Minibinder design against a Xanthomonadales exonuclease domain-containing protein

The target is an exonuclease domain-containing protein from a Xanthomonadales bacterium.

Target sequence: MLSLFDKNQRWRKKALATTKDESFRQYLLNDFPKTSQTVSETEFLVLDFETTGLDSKKDHIISAGWVEISKNKIQLASAEHHLISTKKQLSGQSVSIHNLTDDMISQGVPITIFFKYLLKKITGKVVIAHYKKIEYEFLQQISNSIFGCHLPIIMLDTLMIEKKIREKANKPIVVNELRLFNLRNHYNLPRYHAHNALEDAIATAELFLAQINKHFSSPDKLKIKALLY

Starting binder: SLAERIEKGFKHLKRMIKKYDALKEDFEDALEETVEHFRAKIKRELKNDKKLAKELNKLVDKEEKEAKKAFKKFEKEKAAQ

Here is the predicted structure of the unmutated complex.
């Protein structure tokens, strides 16, 4: 019954009333994208997490990668990859020092520092993921752990976009065909070697643009609202 | 060597301050985590070499002090803008 817009507005209002964290407050105070914006008018951040597993409550993020899309073009200079060095997000408890390796200490970023940095990067943007359930659930768990609040966020899902395209065309849904590698092949995108979360984020960004180009007449007219599932 | 790993860990910590625009409390938590990691490693791996353990704990003390100075410098530079 509640629209995505209504839920995010409620979460934003509640979080602004209760948060003591200035980084989160700044994220919440900035305007969120309107779902009536066109694809061309919208700033996107395409996000991928590498995790120890699929359960946001017991697993943790190993790394994150992203790239931005602006004016329907991938902004390669915006590409970032981050190693995450802490297990705090698993329990929501204070710091644990066991199980960190020297490599994690010398290369990784603690989840709290990383998450506040990510909030700055996604401010005013629509986030894209392939099978967004994973990224969304981890983001919600981390927000709850750090701030005690749901994270207001607008996300698109390239898997769901494809599923709806095929449903509208009365085509069968074969789950394995919706995996990122297989969808890229379907759109005749170059093979890529999935070495890290950044390469997967770029691959997802390319898939998104291919989906828009093939199945919609103009990104100048296509509203984000039509892609929300 | 353990000494090299200690130096790399604190160098990375200092680089994180500017890269992530770290808040004071988050930096202090990360610093504490780094110090605790290496002190525990020294205790475990050098249980039978008290002289080297003492030397490496002095290195950790020095690195902690330098990281705190780096953060204060970052705060002053940020405030001046």
């Amino acid at each position: 019954m509640l629209s995505l817009f209504d839920k995010n507005q409620r979460w934003r209002k509640k979080a602004l009333a209760t948060t003591k964290d200035e980084s989160f407050r700044q994220y919440l105070l900035n305007d969120f994208p309107k779902t009536s914006q066109t694809v061309s008018e919208t700033e996107f951040l395409v996000l991928d997490f590498e995790t120890t597993g699929l359960d946001s409550k017991k697993d943790h993020i190993i790394s994150a990668g992203w790239v931005e899309i602006s004016k329907n073009k991938i902004q390669l200079a915006s590409a970032e990859h981050h190693l995450i060095s802490t297990k705090k997000q698993l329990s929501g408890q204070s710091v644990s020092i066991h199980n960190l390796t020297d490599d994690m200490i010398s290369q990784g970023v603690p989840i709290t520092i990383f998450f506040k940095y990510l909030l700055k990067k996604i401010t005013g943007k629509v986030v894209i993921a392939h099978y967004k359930k994973i990224e969304y659930e981890f983001l919600q768990q981390i927000s709850n752990s750090i701030f005690g609040c749901h994270l207001p966020i607008i996300m698109l899902d390239t898997l769901m976009i494809e599923k709806k395209i095929r449903e509208k065309a009365n085509k069968p849904i074969v789950v394995n065909e919706l995996r990122l590698f297989n969808l890229r092949n379907h759109y005749n995108l170059p093979r890529y070697h999935a070495h890290n979360a950044l390469e997967d984020a770029i691959a997802t960004a390319e898939l998104f643009l291919a989906q828009i180009n093939k199945h919609f007449s103009s990104p100048d007219k296509l509203k984000i609202k039509a892609l929300l599932y | 060597s353990l000494a090299e790993r200690i130096e790399k860990g604190f160098k990375h910590l200092k680089r994180m301050i500017k890269k992530y625009d770290a808040l004071k409390e988050d930096f202090e938590d990360a610093l504490e985590e780094t110090v605790e990691h290496f002190r525990a490693k020294i205790k475990r791996e050098l249980k039978n070499d008290k002289k080297l353990a003492k030397e490496l704990n002095k290195l950790v003390d020095k690195e902690e002090k330098e990281a705190k100075k780096a953060f204060k410098k970052f705060e002053k530079e940020k405030a001046a803008q």

All structures and binding outcomes described here come from computation, and none has been measured.

Step 1. R5F+Y20E+F27Y. In the starting binder, which is the first baseline, R5 forms a salt bridge with target D102 and F27 grazes target I113. Y20 hydrogen-bonds to target H82 and rests against H82, V109, I113 and Y117. Predicted affinity falls sharply, and the changes are dropped. The variant has no reliable bound position. A carboxylate on the largely nonpolar Y20 site is a plausible cause, though the lost arginine charge could contribute.

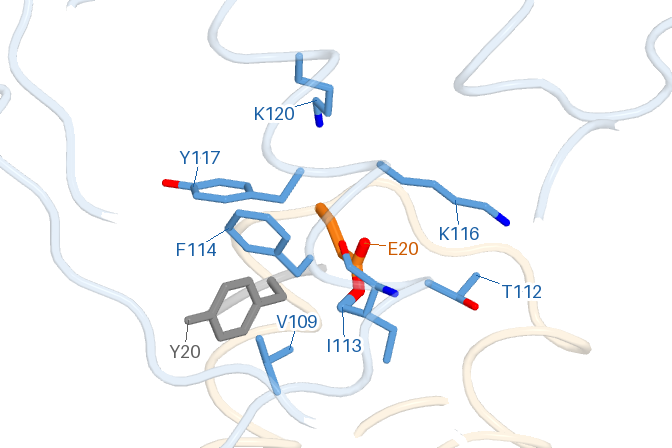
Y20E near target V109, I113 and Y117, with the old side chain gray, the new one orange and target residues blue. Here and below, any dashes link polar atoms that lie close in one sampled model; only those that persist from model to model count as bonds in the text.

Step 2. H12N+L23E+T34I. H12 hydrogen-bonds to the target backbone at S106, Q107 and G108. L23 only brushes target S23 and K116, as T34 does target I105. The combination is predicted to improve binding and becomes the baseline. N12 bonds to the backbone of target I105 and G108, and I34 settles against I105. E23 hydrogen-bonds to target S23 and pairs with K116, despite the like charge of target D21 nearby. Better polar pairing and nonpolar packing may both help, but no change is isolated.

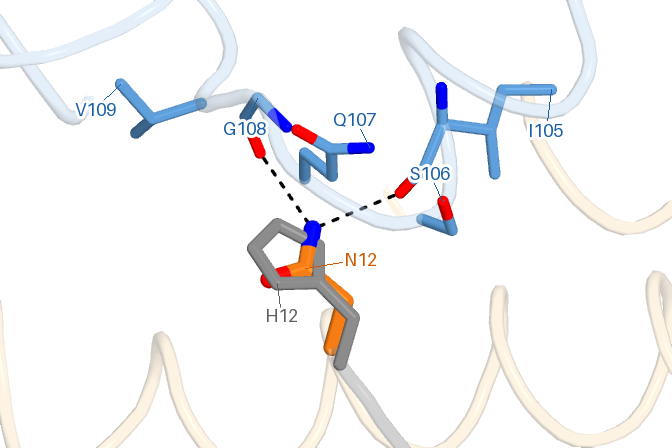
H12N beside the target stretch from I105 to V109.

Step 3. F27N+H37F. F27 lies at the edge of target I113, while H37 leans on target L100 and I105 and hydrogen-bonds to D102. Predicted affinity decreases, so the baseline stays. F37 keeps the nonpolar contacts and adds target I97 but cannot bond to D102. N27 remains peripheral, and binder A22 gains contact with target I113. The extra packing apparently fails to offset losing the histidine, the ring at 27, or both.

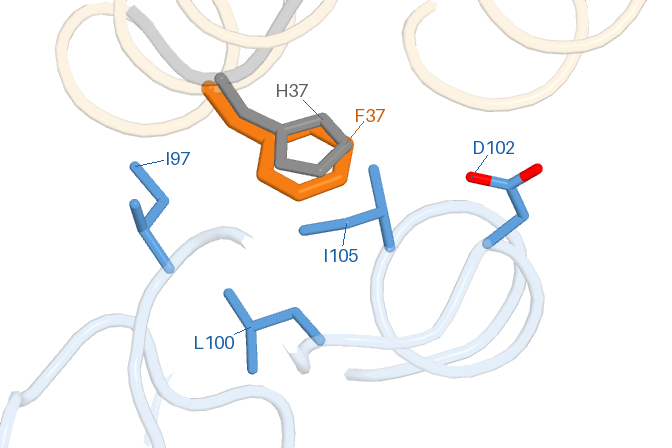
H37F among target I97, L100, D102 and I105.

Step 4. N12Q+A22G+E23D. N12 holds the backbone of target I105 and G108, A22 skims target I113, and E23 engages target S23 and K116. These changes are predicted to impair binding severely and are discarded. No dependable complex emerges. The longer glutamine may misplace its amide against the target backbone, and glycine may loosen the binder's loop.

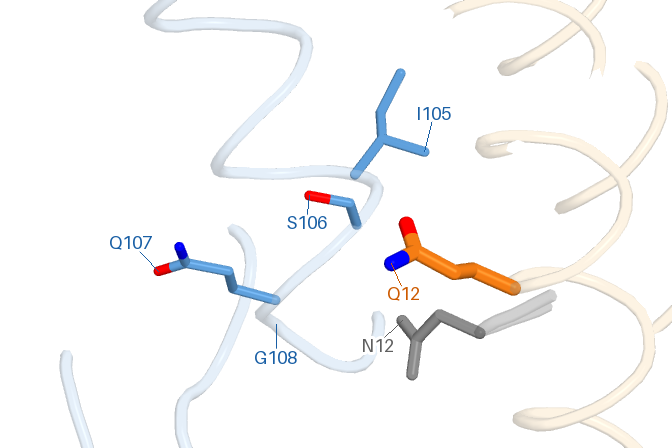
N12Q next to target I105, S106, Q107 and G108.

Step 5. K19M+F38L. K19 makes faint contact with target H82 and Y117, and F38, on the binder's second helix, sits against target I105. A large fall in predicted affinity leaves the baseline in place. L38 has no lasting target contact, and M19 only grazes Y117. Binder N12 shifts a backbone bond from target I105 to S106, and H37 loses its bond to target D102. Leucine may be too small to fill the ring's place, although K19M is not excluded.

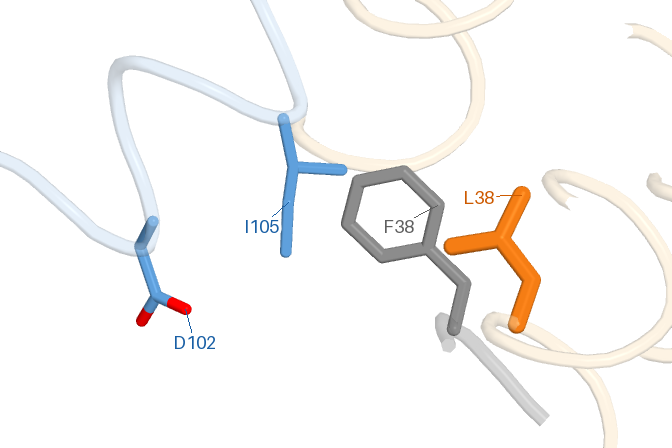
F38L with target D102 and I105.

Step 6. D26E+E33K+A40I. D26 lies against target I113 and forms a salt bridge with K116. E33 is marginally in contact with target T86 and K88, and A40 has no regular partner. Predicted affinity decreases steeply, and the set is rejected. The binder cannot be placed with confidence. Lysine at 33 may be repelled by target K88, and a longer acid at 26 may fit its site poorly.

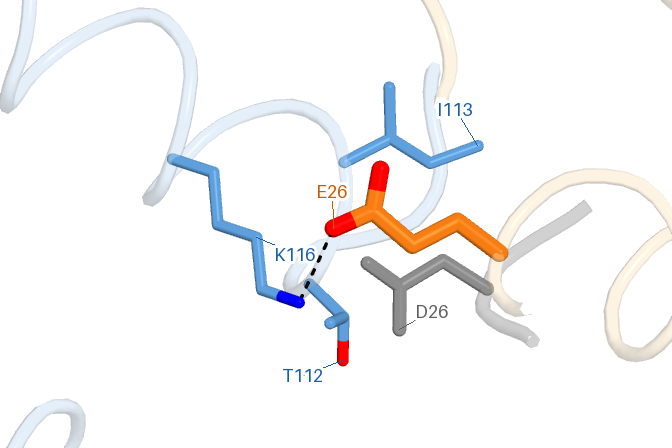
D26E beside target T112, I113 and K116.

Step 7. K19R+D21E+E23D. K19 skirts target H82 and Y117, binder D21 pairs with target K120, and E23 reaches target S23 and K116. Predicted affinity is about the same, and the baseline is kept. Both salt bridges survive, D23 gives up the hydrogen bond to S23, and R19 stays on the fringe. The binder's loop seems able to accommodate either length of acid, which makes E23D alone an unlikely explanation for step 4.

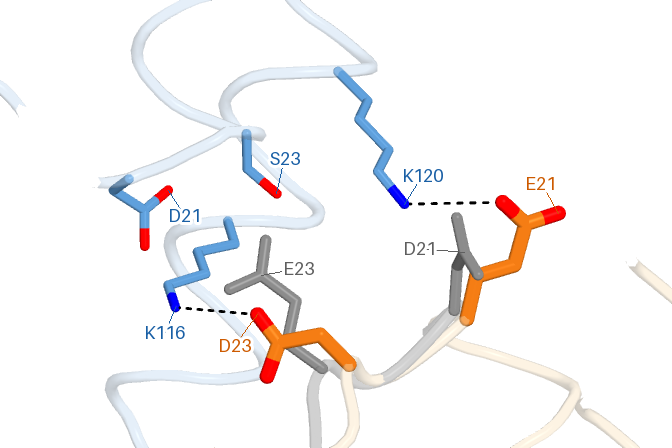
E23D and D21E facing target D21, S23, K116 and K120.

Step 8. G9A+K19D+E33L. The old residues make only glancing contacts: G9 with target I105 and S106, K19 with target H82 and Y117, and E33 with target T86 and K88. The set is predicted to impair binding and is not retained. A9 and D19 remain marginal, and L33 brushes target I97 and L100. Binder K8 gains contact with target S106, while F38 moves from target I105 to D102. Trading a nonpolar neighbor for an acid could be costly for that ring, but which change moves it is unclear.

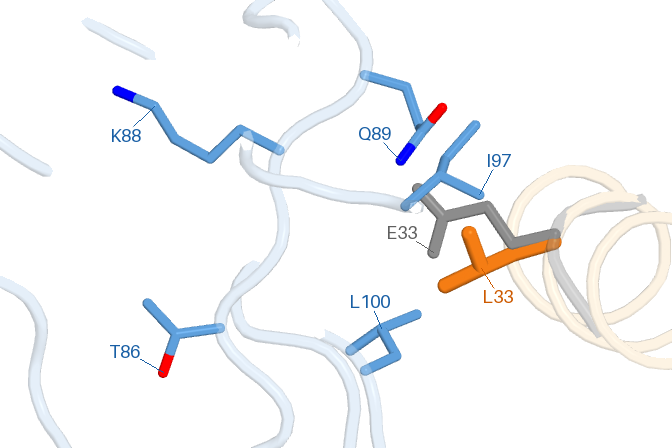
E33L with target T86, K88, I97 and L100.

Step 9. R5K+R15Y. R5 is salt-bridged to target D102, and R15 just reaches target S106. Predicted affinity holds roughly level, so the baseline stands. K5 reproduces the packing and the salt bridge, while Y15 finds no stable partner. Either basic side chain appears adequate opposite D102.

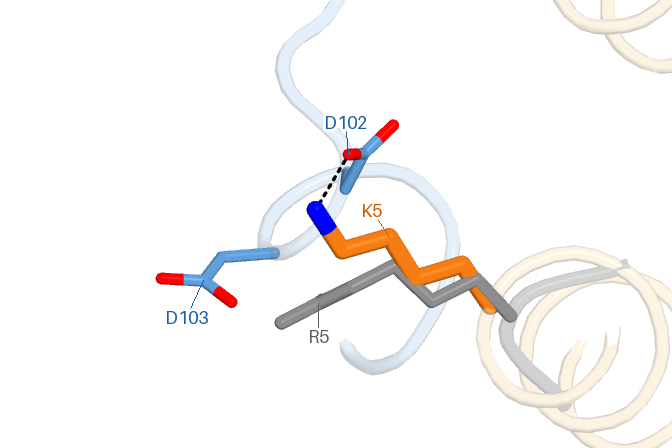
R5K opposite target D102 and D103.

Step 10. D21Q+E23A. Binder D21 pairs with target K120, and E23 pairs with target K116 and hydrogen-bonds to S23. There is little change in predicted affinity, and neither change is adopted. Q21 only skims K120, and A23 loses hold of the target. These loop salt bridges seem dispensable, perhaps because water competes for them and removing E23 also relieves repulsion from target D21.

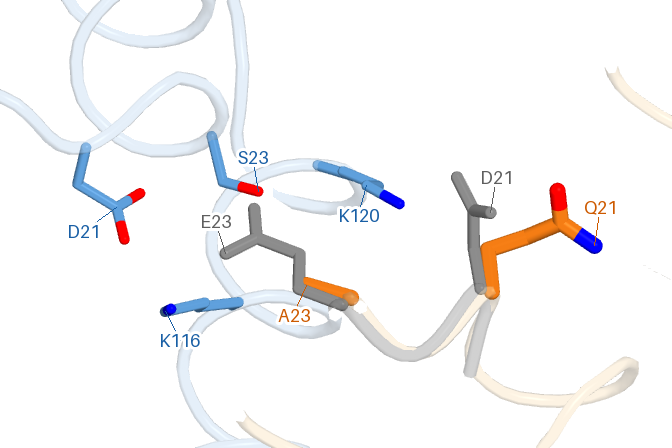
E23A and D21Q near target D21, S23, K116 and K120.

Step 11. Y20W+E33N+I34F. Y20 occupies the target patch of H82, V109, I113 and Y117, E33 grazes target T86 and K88, and I34 rests on target I105. Predicted affinity falls a long way, and the baseline is unchanged. No trustworthy bound arrangement results. The bulkier residues at 20 and 34 may crowd the interface, and tryptophan also lacks the tyrosine hydroxyl suited to bonding with H82.

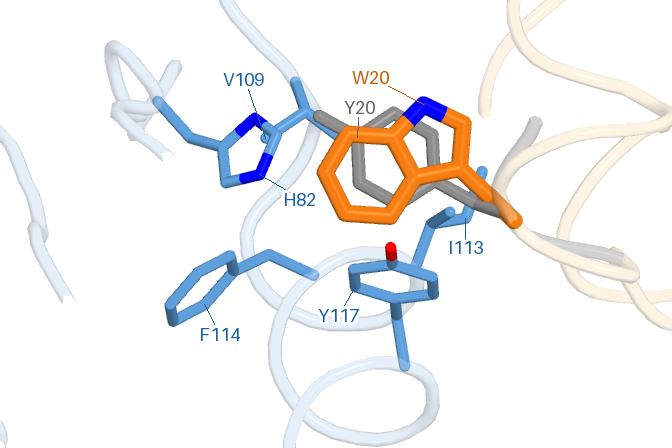
Y20W against target H82, V109, I113 and Y117.

Step 12. E36D+K41L+R44H. K41 forms a salt bridge with target D102, whereas E36 and R44 have no persistent target contact in the baseline. Predicted binding is essentially unaffected, and the set is left behind. L41 lightly meets target H98, while D36 and H44 stay uninvolved. Binder I34 loses its packing against target I105, and H37 its bond to D102. None of these interactions appears essential, so the lost H37 bond alone probably does not explain steps 3 and 5.

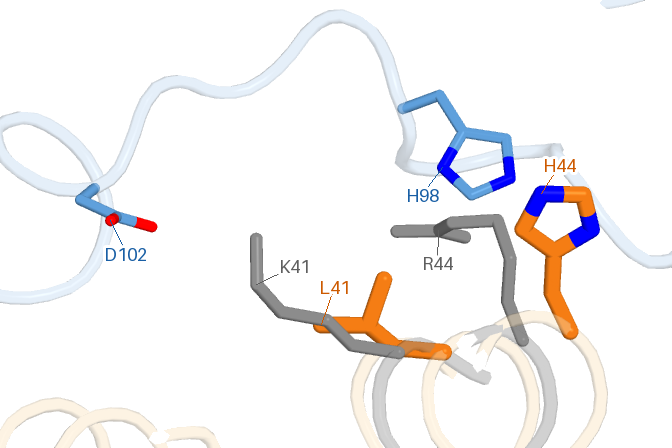
K41L and R44H with target H98 and D102.

Step 13. E23I+E36Q. E23 interacts with target S23 and K116, and E36 has no steady partner. The pair is predicted to impair binding greatly and is dropped. I23 merely brushes K116, and Q36 remains unengaged. Since step 10 tolerates alanine at 23, the missing salt bridge is an insufficient explanation. As in step 5, binder N12 switches from target I105 to S106 and position 38 loses its packing against I105. This suggests a shifted binder, though the contacts do not reveal why.

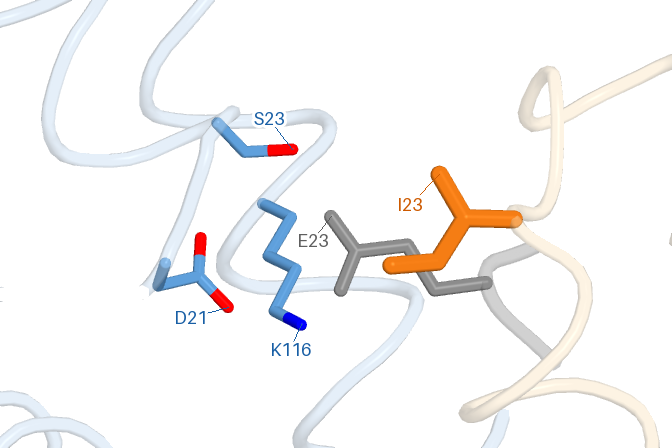
E23I beside target D21, S23 and K116.

Step 14. M16I+E25K. M16, on the binder's first helix, lies across target V109 and P110, and E25 makes no sustained contact. Predicted affinity rises, and both changes enter the baseline. I16 keeps V109 and exchanges P110 for target I113. Binder R15 gains a hydrogen bond to the backbone of target Q107, and A22 closes onto I113. The branched side chain may seat the helix more snugly. K25 stays off the target, but an effect of its reversed charge cannot be ruled out.

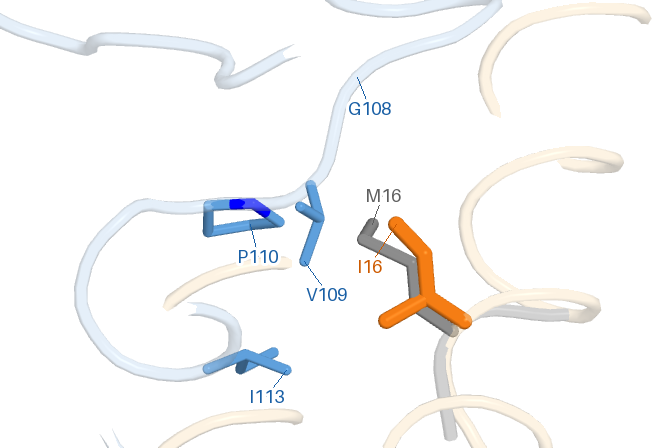
M16I over target G108, V109, P110 and I113.

Step 15. L56M+K65A. Both residues belong to the binder's third helix, and neither has a regular target contact. Predicted affinity stays about where it is, as does the baseline. M56 and A65 are likewise unengaged, consistent with this helix serving as a scaffold.

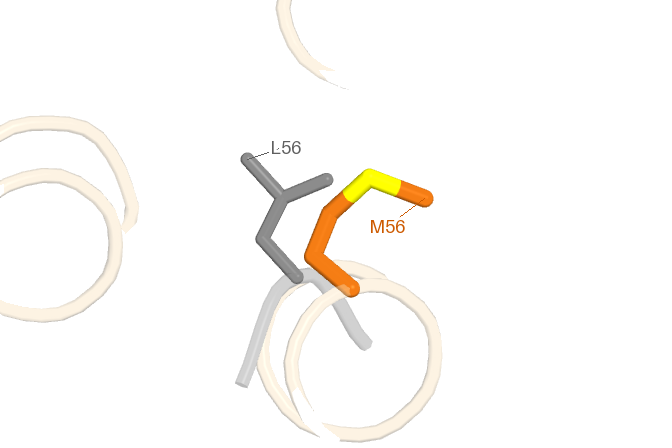
L56M, with no target residue near enough to be drawn.

Step 16. Y20Q+E23P+F38L. Y20 covers target H82, V109, I113 and Y117, E23 meets target S23 and K116, and F38 presses on target I105. Predicted affinity decreases drastically, and nothing is carried forward. The bound geometry is too uncertain to assign contacts. Removing aromatic packing from both interface helices is a likely cause, and proline may also distort the loop between them.

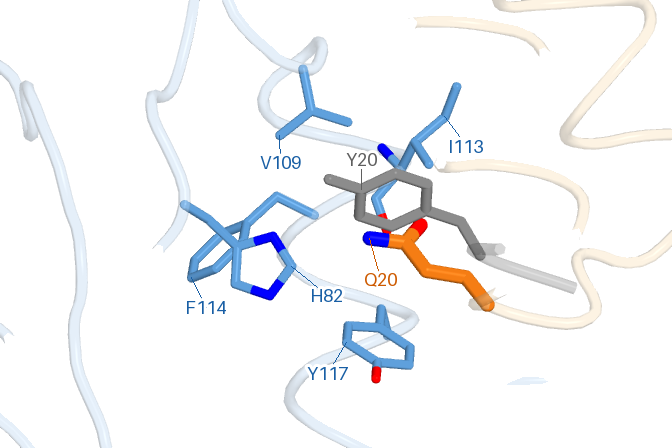
Y20Q near target H82, V109, I113 and Y117.

Step 17. R5L+D26I. R5 pairs with target D102, while D26 pairs with target K116 and lies against I113. The result is a steep fall in predicted affinity, so the baseline holds. L5 scarcely reaches D102, and I26 contacts target T112 and I113 but leaves K116. Binder A22 also loses its packing against target I113, and H37 against T101. At least one of these helix-borne salt bridges probably matters more than the new nonpolar contact, but their effects are not separated.

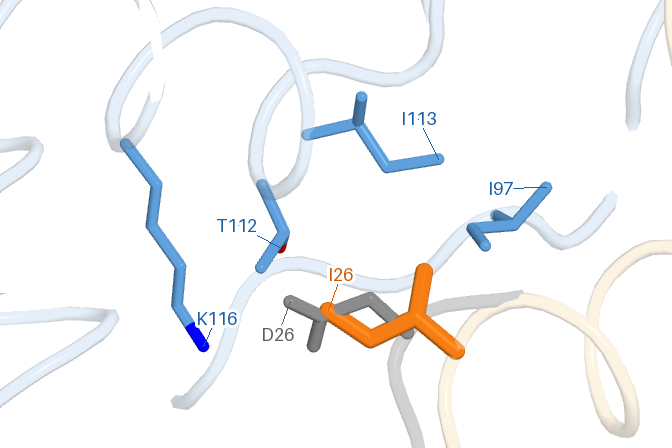
D26I with target I97, T112, I113 and K116.

Step 18. D21G+A22V+E36D. Binder D21 is salt-bridged to target K120, A22 touches target I113, and E36 has no consistent partner. Predicted affinity is much the same, and the changes are not kept. G21 loses the bridge, V22 retains I113, and D36 stays unengaged. Binder K19 now pairs with target E80, the Y20 backbone bonds to target K120, and E23 bonds to the backbone of target S23. These may compensate, though step 10 already suggests that the bridge is expendable.

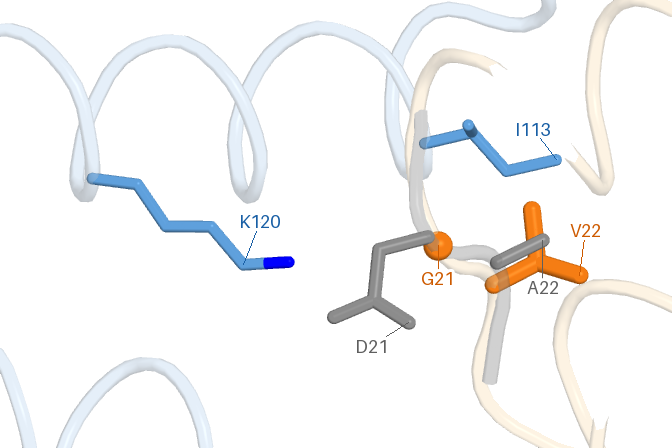
A22V and D21G beside target I113 and K120.

The best design overall is the baseline from step 14, which carries H12N+M16I+L23E+E25K+T34I. Its predicted affinity is far higher than that of the starting binder, and its interface is modelled with confidence.

Final binder: SLAERIEKGFKNLKRIIKKYDAEKKDFEDALEEIVEHFRAKIKRELKNDKKLAKELNKLVDKEEKEAKKAFKKFEKEKAAQ

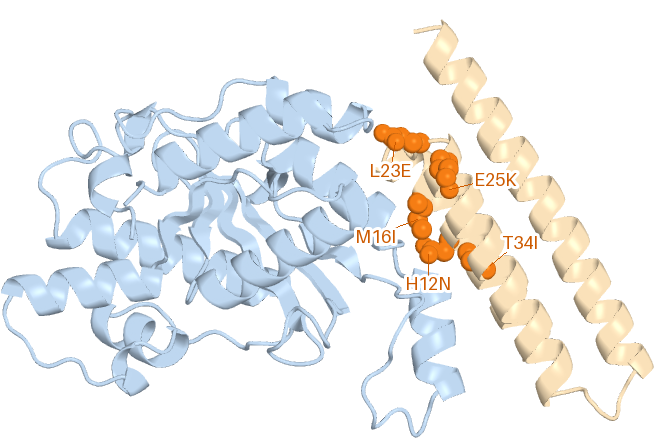
The whole final complex, with the target pale blue, the binder pale orange and side chains that differ from the start as orange spheres.

The predictions favor a binder that covers the target's nonpolar surface with closely fitted side chains. Tyrosine at 20 spans target H82, V109, I113 and Y117, isoleucine at 16 joins it on V109 and I113, and phenylalanine at 38 sits on target I105 alongside binder I34 and H37. Around this core they favor asparagine at 12 for the target backbone at I105 and G108, arginine or lysine at 5 for target D102, and aspartate at 26 for target K116. Because the changes come in groups, each of these preferences is an inference.

The salt bridges from binder positions 21, 23 and 41 appear optional, and positions 56 and 65 tolerate the changes tried. The predictions argue against replacing Y20, shrinking F38 or displacing it from target I105, lengthening the side chains at 12 or 26, and making 5 and 26 nonpolar. Isoleucine and proline at 23 also deserve caution, since each appears only in a variant with much lower predicted affinity.